Side-chain requirements for a minibinder against a Vogesella DUF4376 protein

The site on the DUF4376 domain-containing protein from Vogesella sp. EB mixes nonpolar, polar and charged side chains along helices and neighboring loops. A binder has to fit this uneven surface while paying the cost of displacing its water. Every effect on binding described here, like every structure, is a computed prediction rather than a measurement.

Target sequence: MTRQQFGAARAAKLAELERDCSNAIIAGFASAALGNVHTYPAKDTDQQNLASSVLSSLMPNLPIDWATPFWCADENGNWAMRPHSATQIQQVGIDGKSAIIVAIQCKAVLEATMMAIDLYAPDATERLEAIKWPA

Starting 63-residue minibinder: QFSEQAIRMARRLLKQMLENGISFDEAEDILSRLRDAGDFDEALEDFFRSFREALKELRKNSR

This is the structural model for those sequences.
Amino acid sequence: MTRQQFGAARAAKLAELERDCSNAIIAGFASAALGNVHTYPAKDTDQQNLASSVLSSLMPNLPIDWATPFWCADENGNWAMRPHSATQIQQVGIDGKSAIIVAIQCKAVLEATMMAIDLYAPDATERLEAIKWPA
Amino acid sequence: QFSEQAIRMARRLLKQMLENGISFDEAEDILSRLRDAGDFDEALEDFFRSFREALKELRKNSR
Repeated sequence: MTRQQFGAARAAKLAELERDCSNAIIAGFASAALGNVHTYPAKDTDQQNLASSVLSSLMPNLPIDWATPFWCADENGNWAMRPHSATQIQQVGIDGKSAIIVAIQCKAVLEATMMAIDLYAPDATERLEAIKWPA
Repeated sequence: QFSEQAIRMARRLLKQMLENGISFDEAEDILSRLRDAGDFDEALEDFFRSFREALKELRKNSR
């Protein structure tokens, strides 16, 4: 592979990793806020709904039995609107943010790995092609 | 809690890096440079700690 071809392949890999990171973020995340692990949606509108629900849980003078319904799936994959206490929906919010940060950090490590490849090493192309989003 | 997600991702990444021929020293260097370059918050500390612990464990068990 020529030096120019390697530069193009590196740019293509960067674009691939960006798409993989974005897909990981919107794929949803797990939280045990309800006790057992539930899966939460994370498309753009879902993230907005979660932020609104967390904000509502922070209003002053909430009743002791305050709860907000939120769409999630149980361990069997059954989706339903399930009540979340203020503490529970705030924990879901923390877990959602954590999932985003972890995905971004994964991309950062993969990018640093790619940029560390010696272009002149005989295995440079193999090392580049081996960089993938972890399964 | 954030640490479970960070632990799983850190271990998967390290496994993949080592399988791709990245040495223990190279992996440590990459991680150290990222840690030094970034604005750290509490969410990232669990990731870096988990990565270092996995590295130490694998290095101890290597021949």

Each design is made from, and compared with, the best one so far, called the parent sequence. Residues belong to the binder unless attributed to the target. The starting binder has no reliable modelled position on the target.

The first design puts threonine in place of Leu13 in helix 1 and valine in place of Leu44 in helix 3. The model suggests that affinity is lower than before. Both swaps introduce smaller, beta-branched side chains, but neither complex is placed reliably enough for contacts to explain the loss.

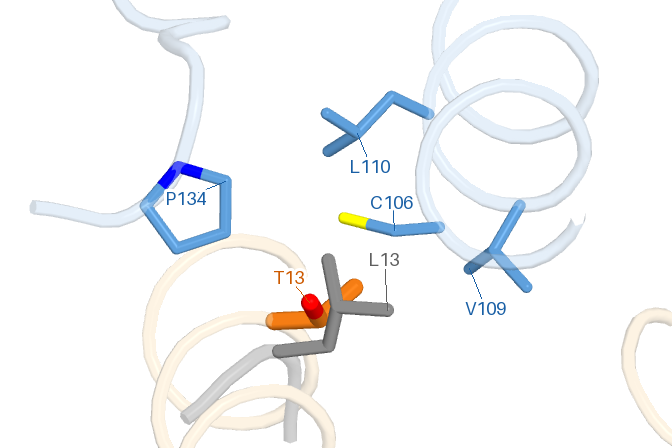
Threonine (orange) in place of Leu13 (gray), with target Cys106, Val109, Leu110 and Pro134 in blue. Each close-up shows one of several predicted models, with close polar atoms joined by dashes; the description keeps to bonds found in a majority of the models.

A design with leucine in place of Met9, threonine in place of Leu13 and valine in place of Leu34 has lower predicted affinity than the parent sequence. The swaps span helices 1 and 2, and the binding geometry remains uncertain.

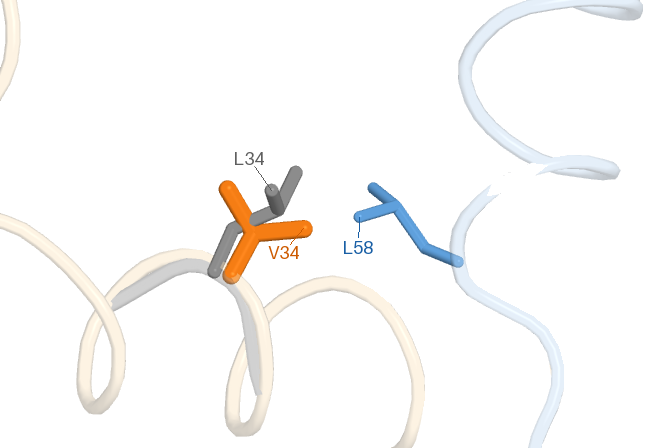
Valine in place of Leu34 with target Leu58, the old binder superimposed on the new pose.

With only leucine in place of Met9 and threonine in place of Leu13, predicted binding weakens. A loss therefore does not require Val34, although there are again no dependable contacts to interpret. The starting binder remains the parent sequence.

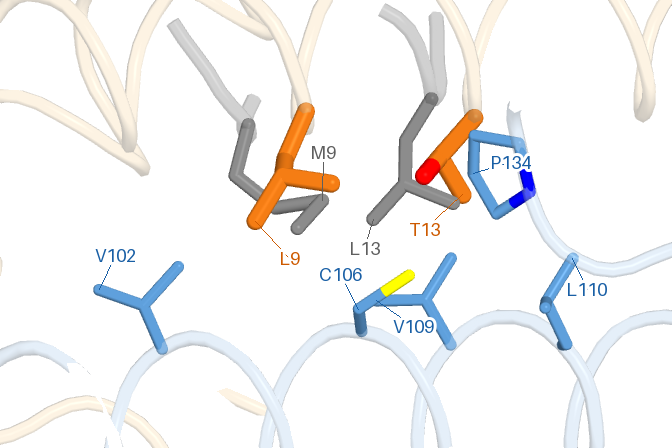
Leucine in place of Met9 and threonine in place of Leu13, with target Val102, Cys106, Val109 and Pro134.

With valine in place of Gln16 and alanine in place of Asn20, modelled binding moves upward. A defined complex emerges, in which Ala20 rests on target Ile131 and Val16 grazes target Leu110, Pro134 and their neighbors. Removing two polar amides from helix 1 plausibly suits this largely nonpolar patch, though neither swap is tested alone. Both are carried forward.

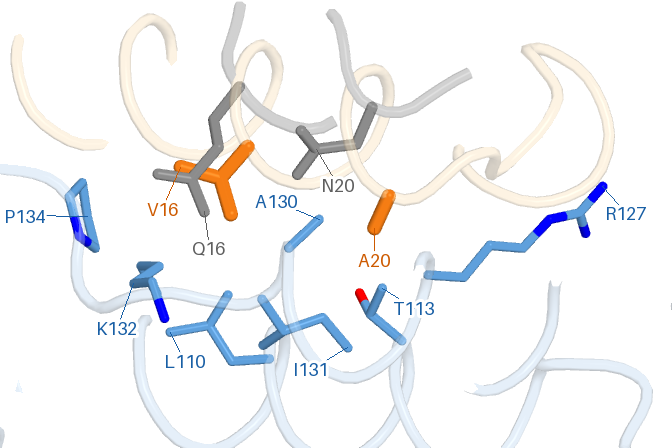
Valine in place of Gln16 and alanine in place of Asn20, with target Leu110, Ile131 and Pro134.

The prediction for glutamate in place of Asp39 is a gain in binding. This loop residue keeps its charge and grows by one methylene, with no persistent target contact in either form, while Ala43 loses its packing against target Ser98. The contacts do not explain the gain. Glu39 joins the parent sequence.

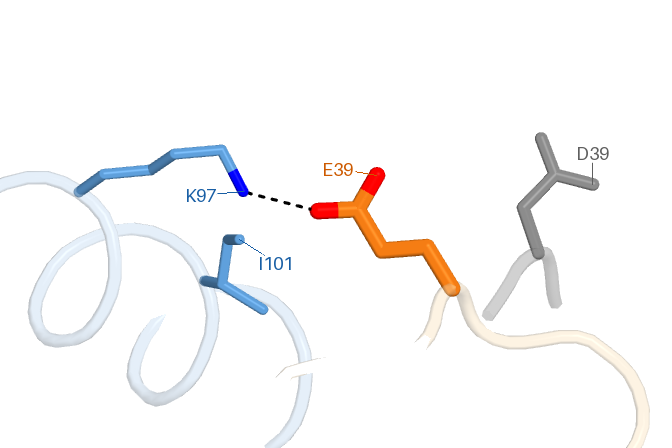
Glutamate in place of Asp39, with target Lys97 and Ile101.

The model suggests that valine in place of Ala20 and methionine in place of Leu34 leave affinity far lower. In the parent sequence, Ala20 meets target Ile131 and Leu34 meets target Ala108 and Val109, but this design cannot be placed reliably. Crowding at position 20 is one possible cause, and the longer methionine is another.

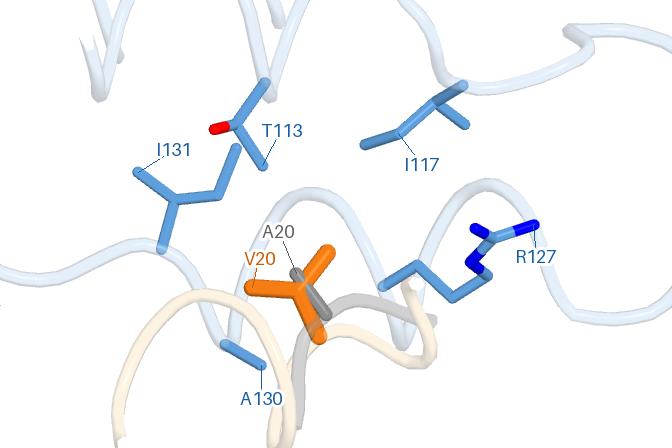
Valine in place of Ala20, with target Thr113, Arg127, Ala130 and Ile131.

A design with serine in place of Glu19, asparagine in place of Asp41 and phenylalanine in place of Leu44 has predicted affinity similar to that of the parent sequence. Glu19's salt bridge to target Lys132 disappears, as do Asp41's salt bridge to target Lys97 and hydrogen bond to target Ser98. Phe44 keeps target Gln105 but gives up target Ile101 and Val102. The salt bridges appear dispensable here, but the swaps are not retained.

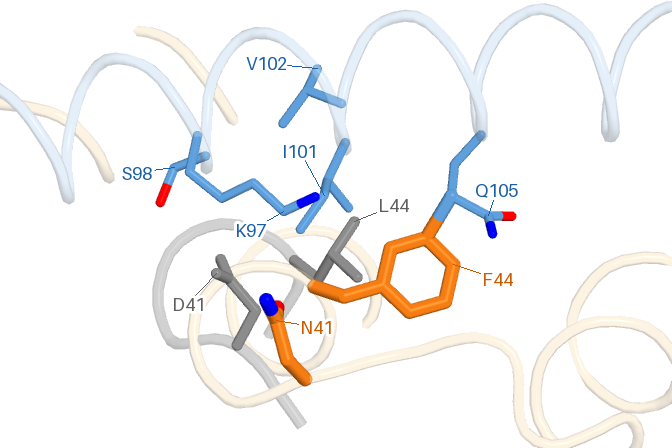
Phenylalanine in place of Leu44 and asparagine in place of Asp41, with target Lys97, Ser98, Ile101 and Gln105.

With threonine in place of Leu13 alone, predicted binding holds about steady. Both side chains lie against target Cys106, Val109 and Leu110, and Phe51 gains contact with target Val109. Preserved packing may explain why threonine is tolerated in this background. Leu13 stays.

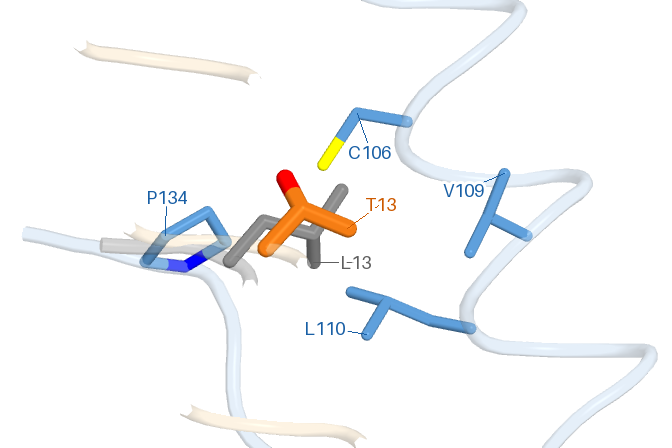
Threonine in place of Leu13, with target Cys106, Val109, Leu110 and Pro134.

Serine in place of Phe2 moves modelled binding neither clearly up nor down. The ring at the start of helix 1 covers target Ser98, Ala99 and Val102, whereas serine only brushes target Asp95. That aromatic packing seems to bring little net benefit. The parent sequence is unchanged.

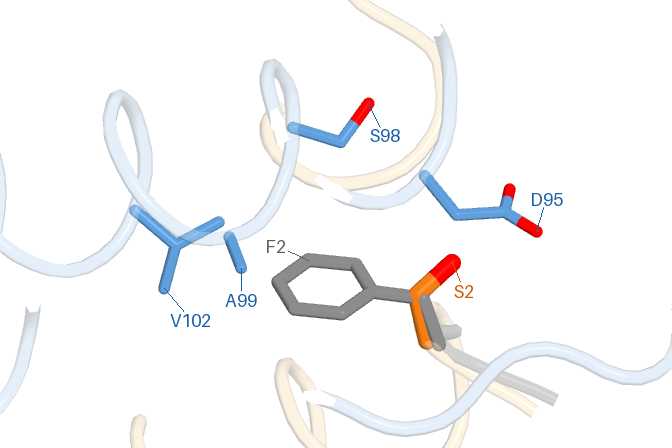
Serine in place of Phe2, with target Asp95, Ser98, Ala99 and Val102.

The prediction for serine in place of Phe2 together with aspartate in place of Glu19 is essentially no change in binding. The ring's packing is again lost, and the shorter acid no longer pairs with target Lys132, further suggesting that this salt bridge matters little. Neither swap is kept.

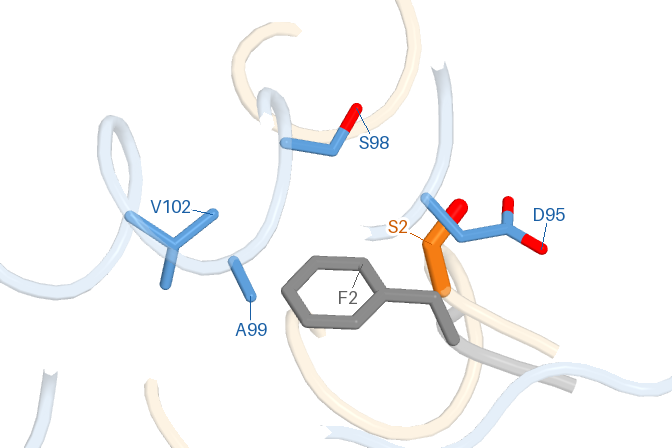
Serine in place of Phe2 in the double swap, with target Asp95, Ser98, Ala99 and Val102.

The model suggests that aspartate in place of Ala20, asparagine in place of Ile22 and serine in place of Ile30 leave affinity much lower. The original residues touch target Ile131, Thr113 and Ala112, respectively, and no dependable complex remains without them. Burying three polar groups where hydrocarbon sat is probably costly, though their separate effects are unknown.

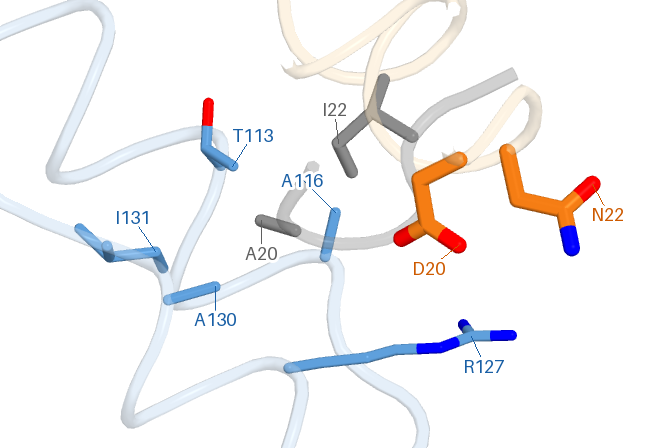
Aspartate in place of Ala20 and asparagine in place of Ile22, overlaid on the earlier pose with target Thr113 and Ile131.

A design with alanine in place of Leu13, tyrosine in place of Ala20 and glutamate in place of Gly21 has far lower predicted affinity. Its position on the target is unresolved. Alanine offers less surface to target Cys106, Val109 and Leu110, tyrosine may not fit against target Ile131, and the loop near target Arg127 may need glycine's flexibility. Any of these could contribute.

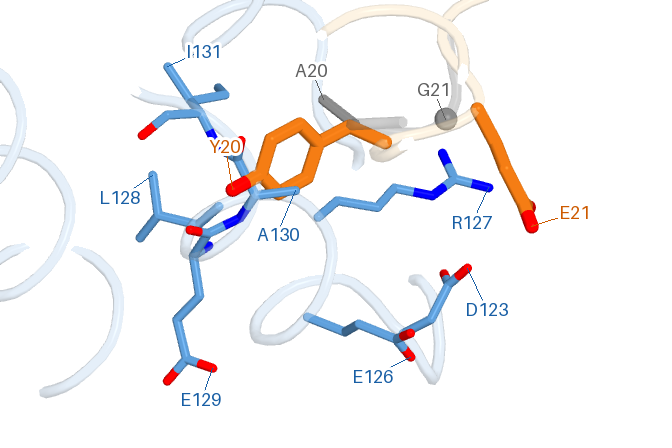
Tyrosine in place of Ala20 and glutamate in place of Gly21, overlaid on the earlier pose with target Arg127, Ala130 and Ile131.

With methionine in place of Gln5, tyrosine in place of Ile22 and threonine in place of Asp41, predicted binding weakens. Met5 gains packing against target Ser98 and Ala99, and Tyr22 reaches target Arg127 and hydrogen-bonds to the backbone of target Thr113. However, position 41 loses its polar contacts, Leu44 leaves target Ile101 and Phe48 leaves target Gln105. New contacts thus do not ensure a gain, and no single swap can be blamed.

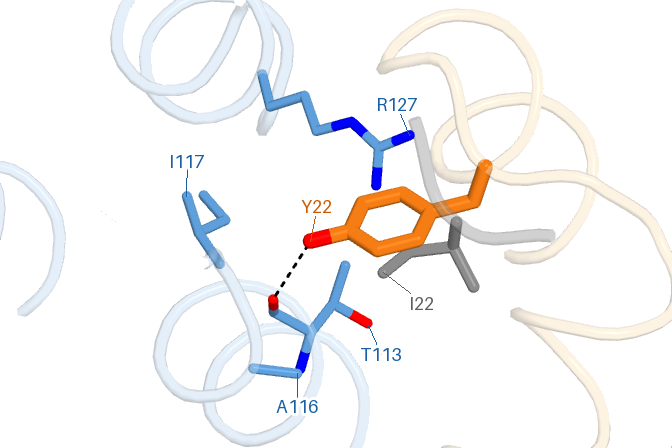
Tyrosine in place of Ile22, with target Thr113, Ala116, Ile117 and Arg127.

Arginine in place of Ala43 and valine in place of Leu44 move modelled binding downward. Arg43 forms a salt bridge with target Asp95 and leans on target Ser98, where alanine made only light contact. Val44 holds target Ile101 but loses target Val102 and Gln105. The new ion pair may fail to offset looser helix 3 packing in this combination.

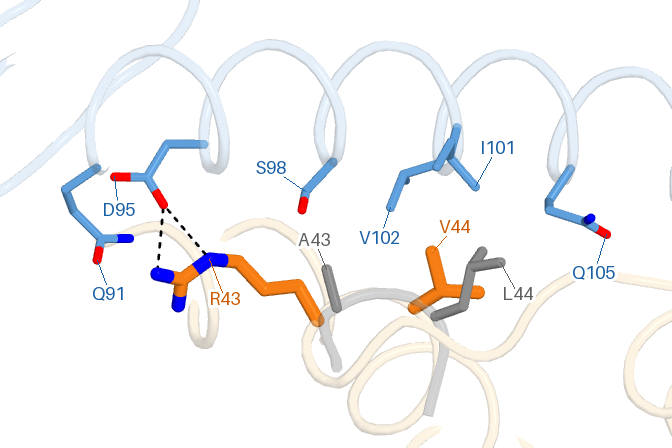
Arginine in place of Ala43 and valine in place of Leu44, with target Asp95, Ser98, Ile101 and Gln105.

The prediction for isoleucine in place of Glu39 is a large loss of binding. The binder no longer settles reliably on the target, although Glu39 has no persistent contact to lose. The effect may be indirect, with the loop favoring an acidic side chain over a branched, nonpolar one.

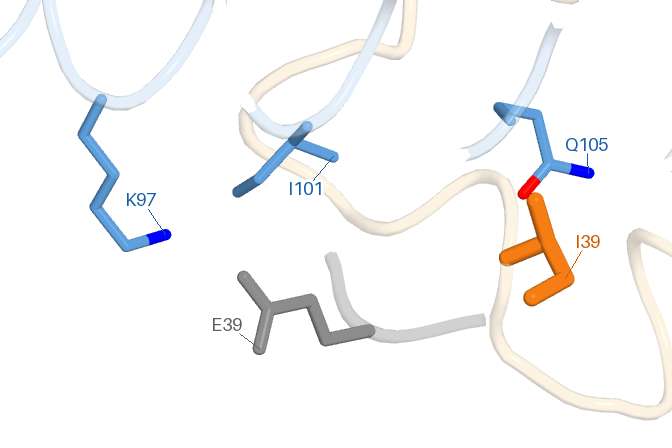
Isoleucine in place of Glu39, overlaid on the earlier pose with target Lys97, Ile101 and Gln105.

The model suggests that isoleucine in place of Phe2, leucine in place of Met9 and alanine in place of Ile22 leave affinity far higher. Ile2 meets target Asp95 and Ala99, Leu9 keeps methionine's contacts with target Cys106 and Pro134, and Ala22 only skims target Thr113. Elsewhere, Ala6, Ile30 and Glu39 gain packing against target Val102, Val109 and Ile101, respectively. More compact side chains may let the helices seat better, but the credit belongs to the set. All three are carried forward.

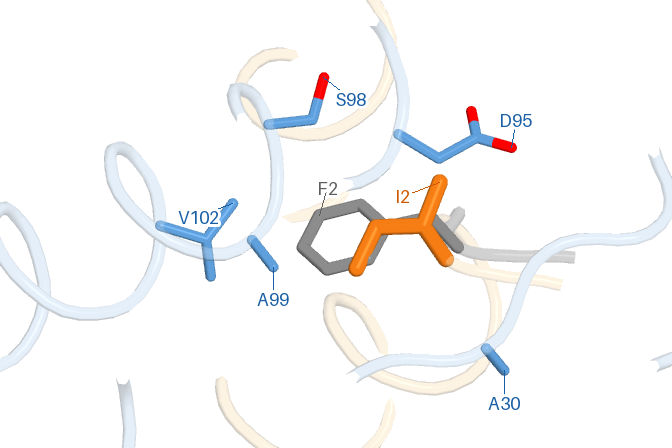
Isoleucine in place of Phe2, with target Asp95, Ser98, Ala99 and Val102.

A design with isoleucine in place of Leu31 and valine in place of Leu34 has higher predicted affinity. In helix 2, Ile31 reaches target Val109 where leucine had no lasting contact, and Val34 still covers target Ala108 and Val109. Phe47 gains target Cys106 as Phe48 loses target Gln105. The pair seems to improve the fit around target Val109, and both enter the parent sequence.

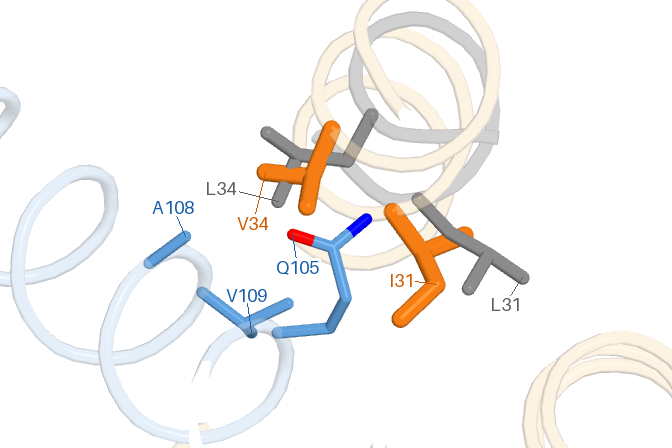
Isoleucine in place of Leu31 and valine in place of Leu34, with target Gln105, Ala108 and Val109.

With proline in place of Glu42, valine in place of Leu44 and isoleucine in place of Asp46, predicted binding improves. Here Val44 preserves leucine's contacts with target Ile101, Val102 and Gln105. Phe47 and Phe48 gain packing against target Gln105, while Gln5 loses a hydrogen bond to the backbone of target Ala30. Positions 42 and 46 make no lasting target contact before or after, so any contribution is probably indirect, perhaps through proline stiffening the start of helix 3. All three swaps are kept.

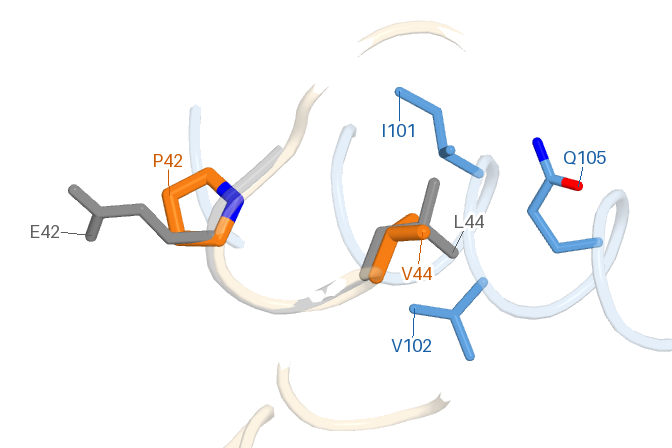
Valine in place of Leu44 and proline in place of Glu42, with target Ile101, Val102 and Gln105.

This design is the best overall, with a confidently modelled interface and far better predicted binding than the start.

Its sequence: QISEQAIRLARRLLKVMLEAGASFDEAEDIISRVRDAGEFDPAVEIFFRSFREALKELRKNSR

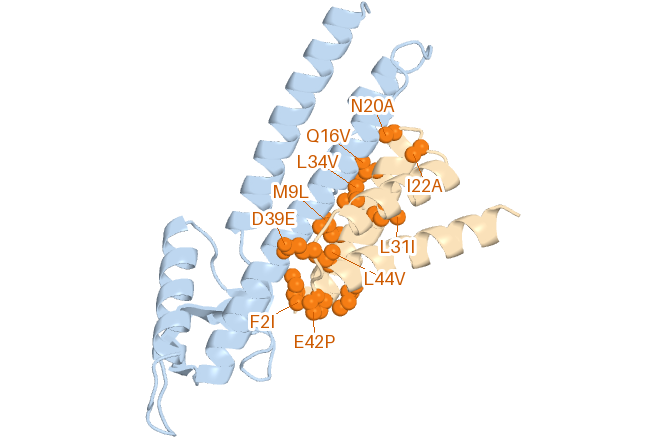
The whole final complex, with the target pale blue, the binder pale orange and side chains that differ from the start as orange spheres.

The predictions favor a mostly nonpolar binder face laid along the target helix bearing Val102, Cys106 and Val109. Helix 1 supplies aliphatic Ile2, Ala6, Leu9, Leu13 and Met17, with Val16 on target Pro134 and a small alanine at position 20 on target Ile131. Helix 2 surrounds target Val109 with beta-branched Ile30, Ile31 and Val34, and helix 3 covers target Gln105 with Val44 and aromatic Phe47 and Phe48. Hydrogen bonds flank this core, from Arg12 to the backbone of target Ala135 and from Asp41 to target Ser98.

The predictions also favor glutamate over aspartate at position 39, and strongly over isoleucine. On the less direct evidence of combined swaps, they argue against anything larger than alanine at position 20, against making positions 20, 22 and 30 polar together, and against trading close packing for an extra salt bridge.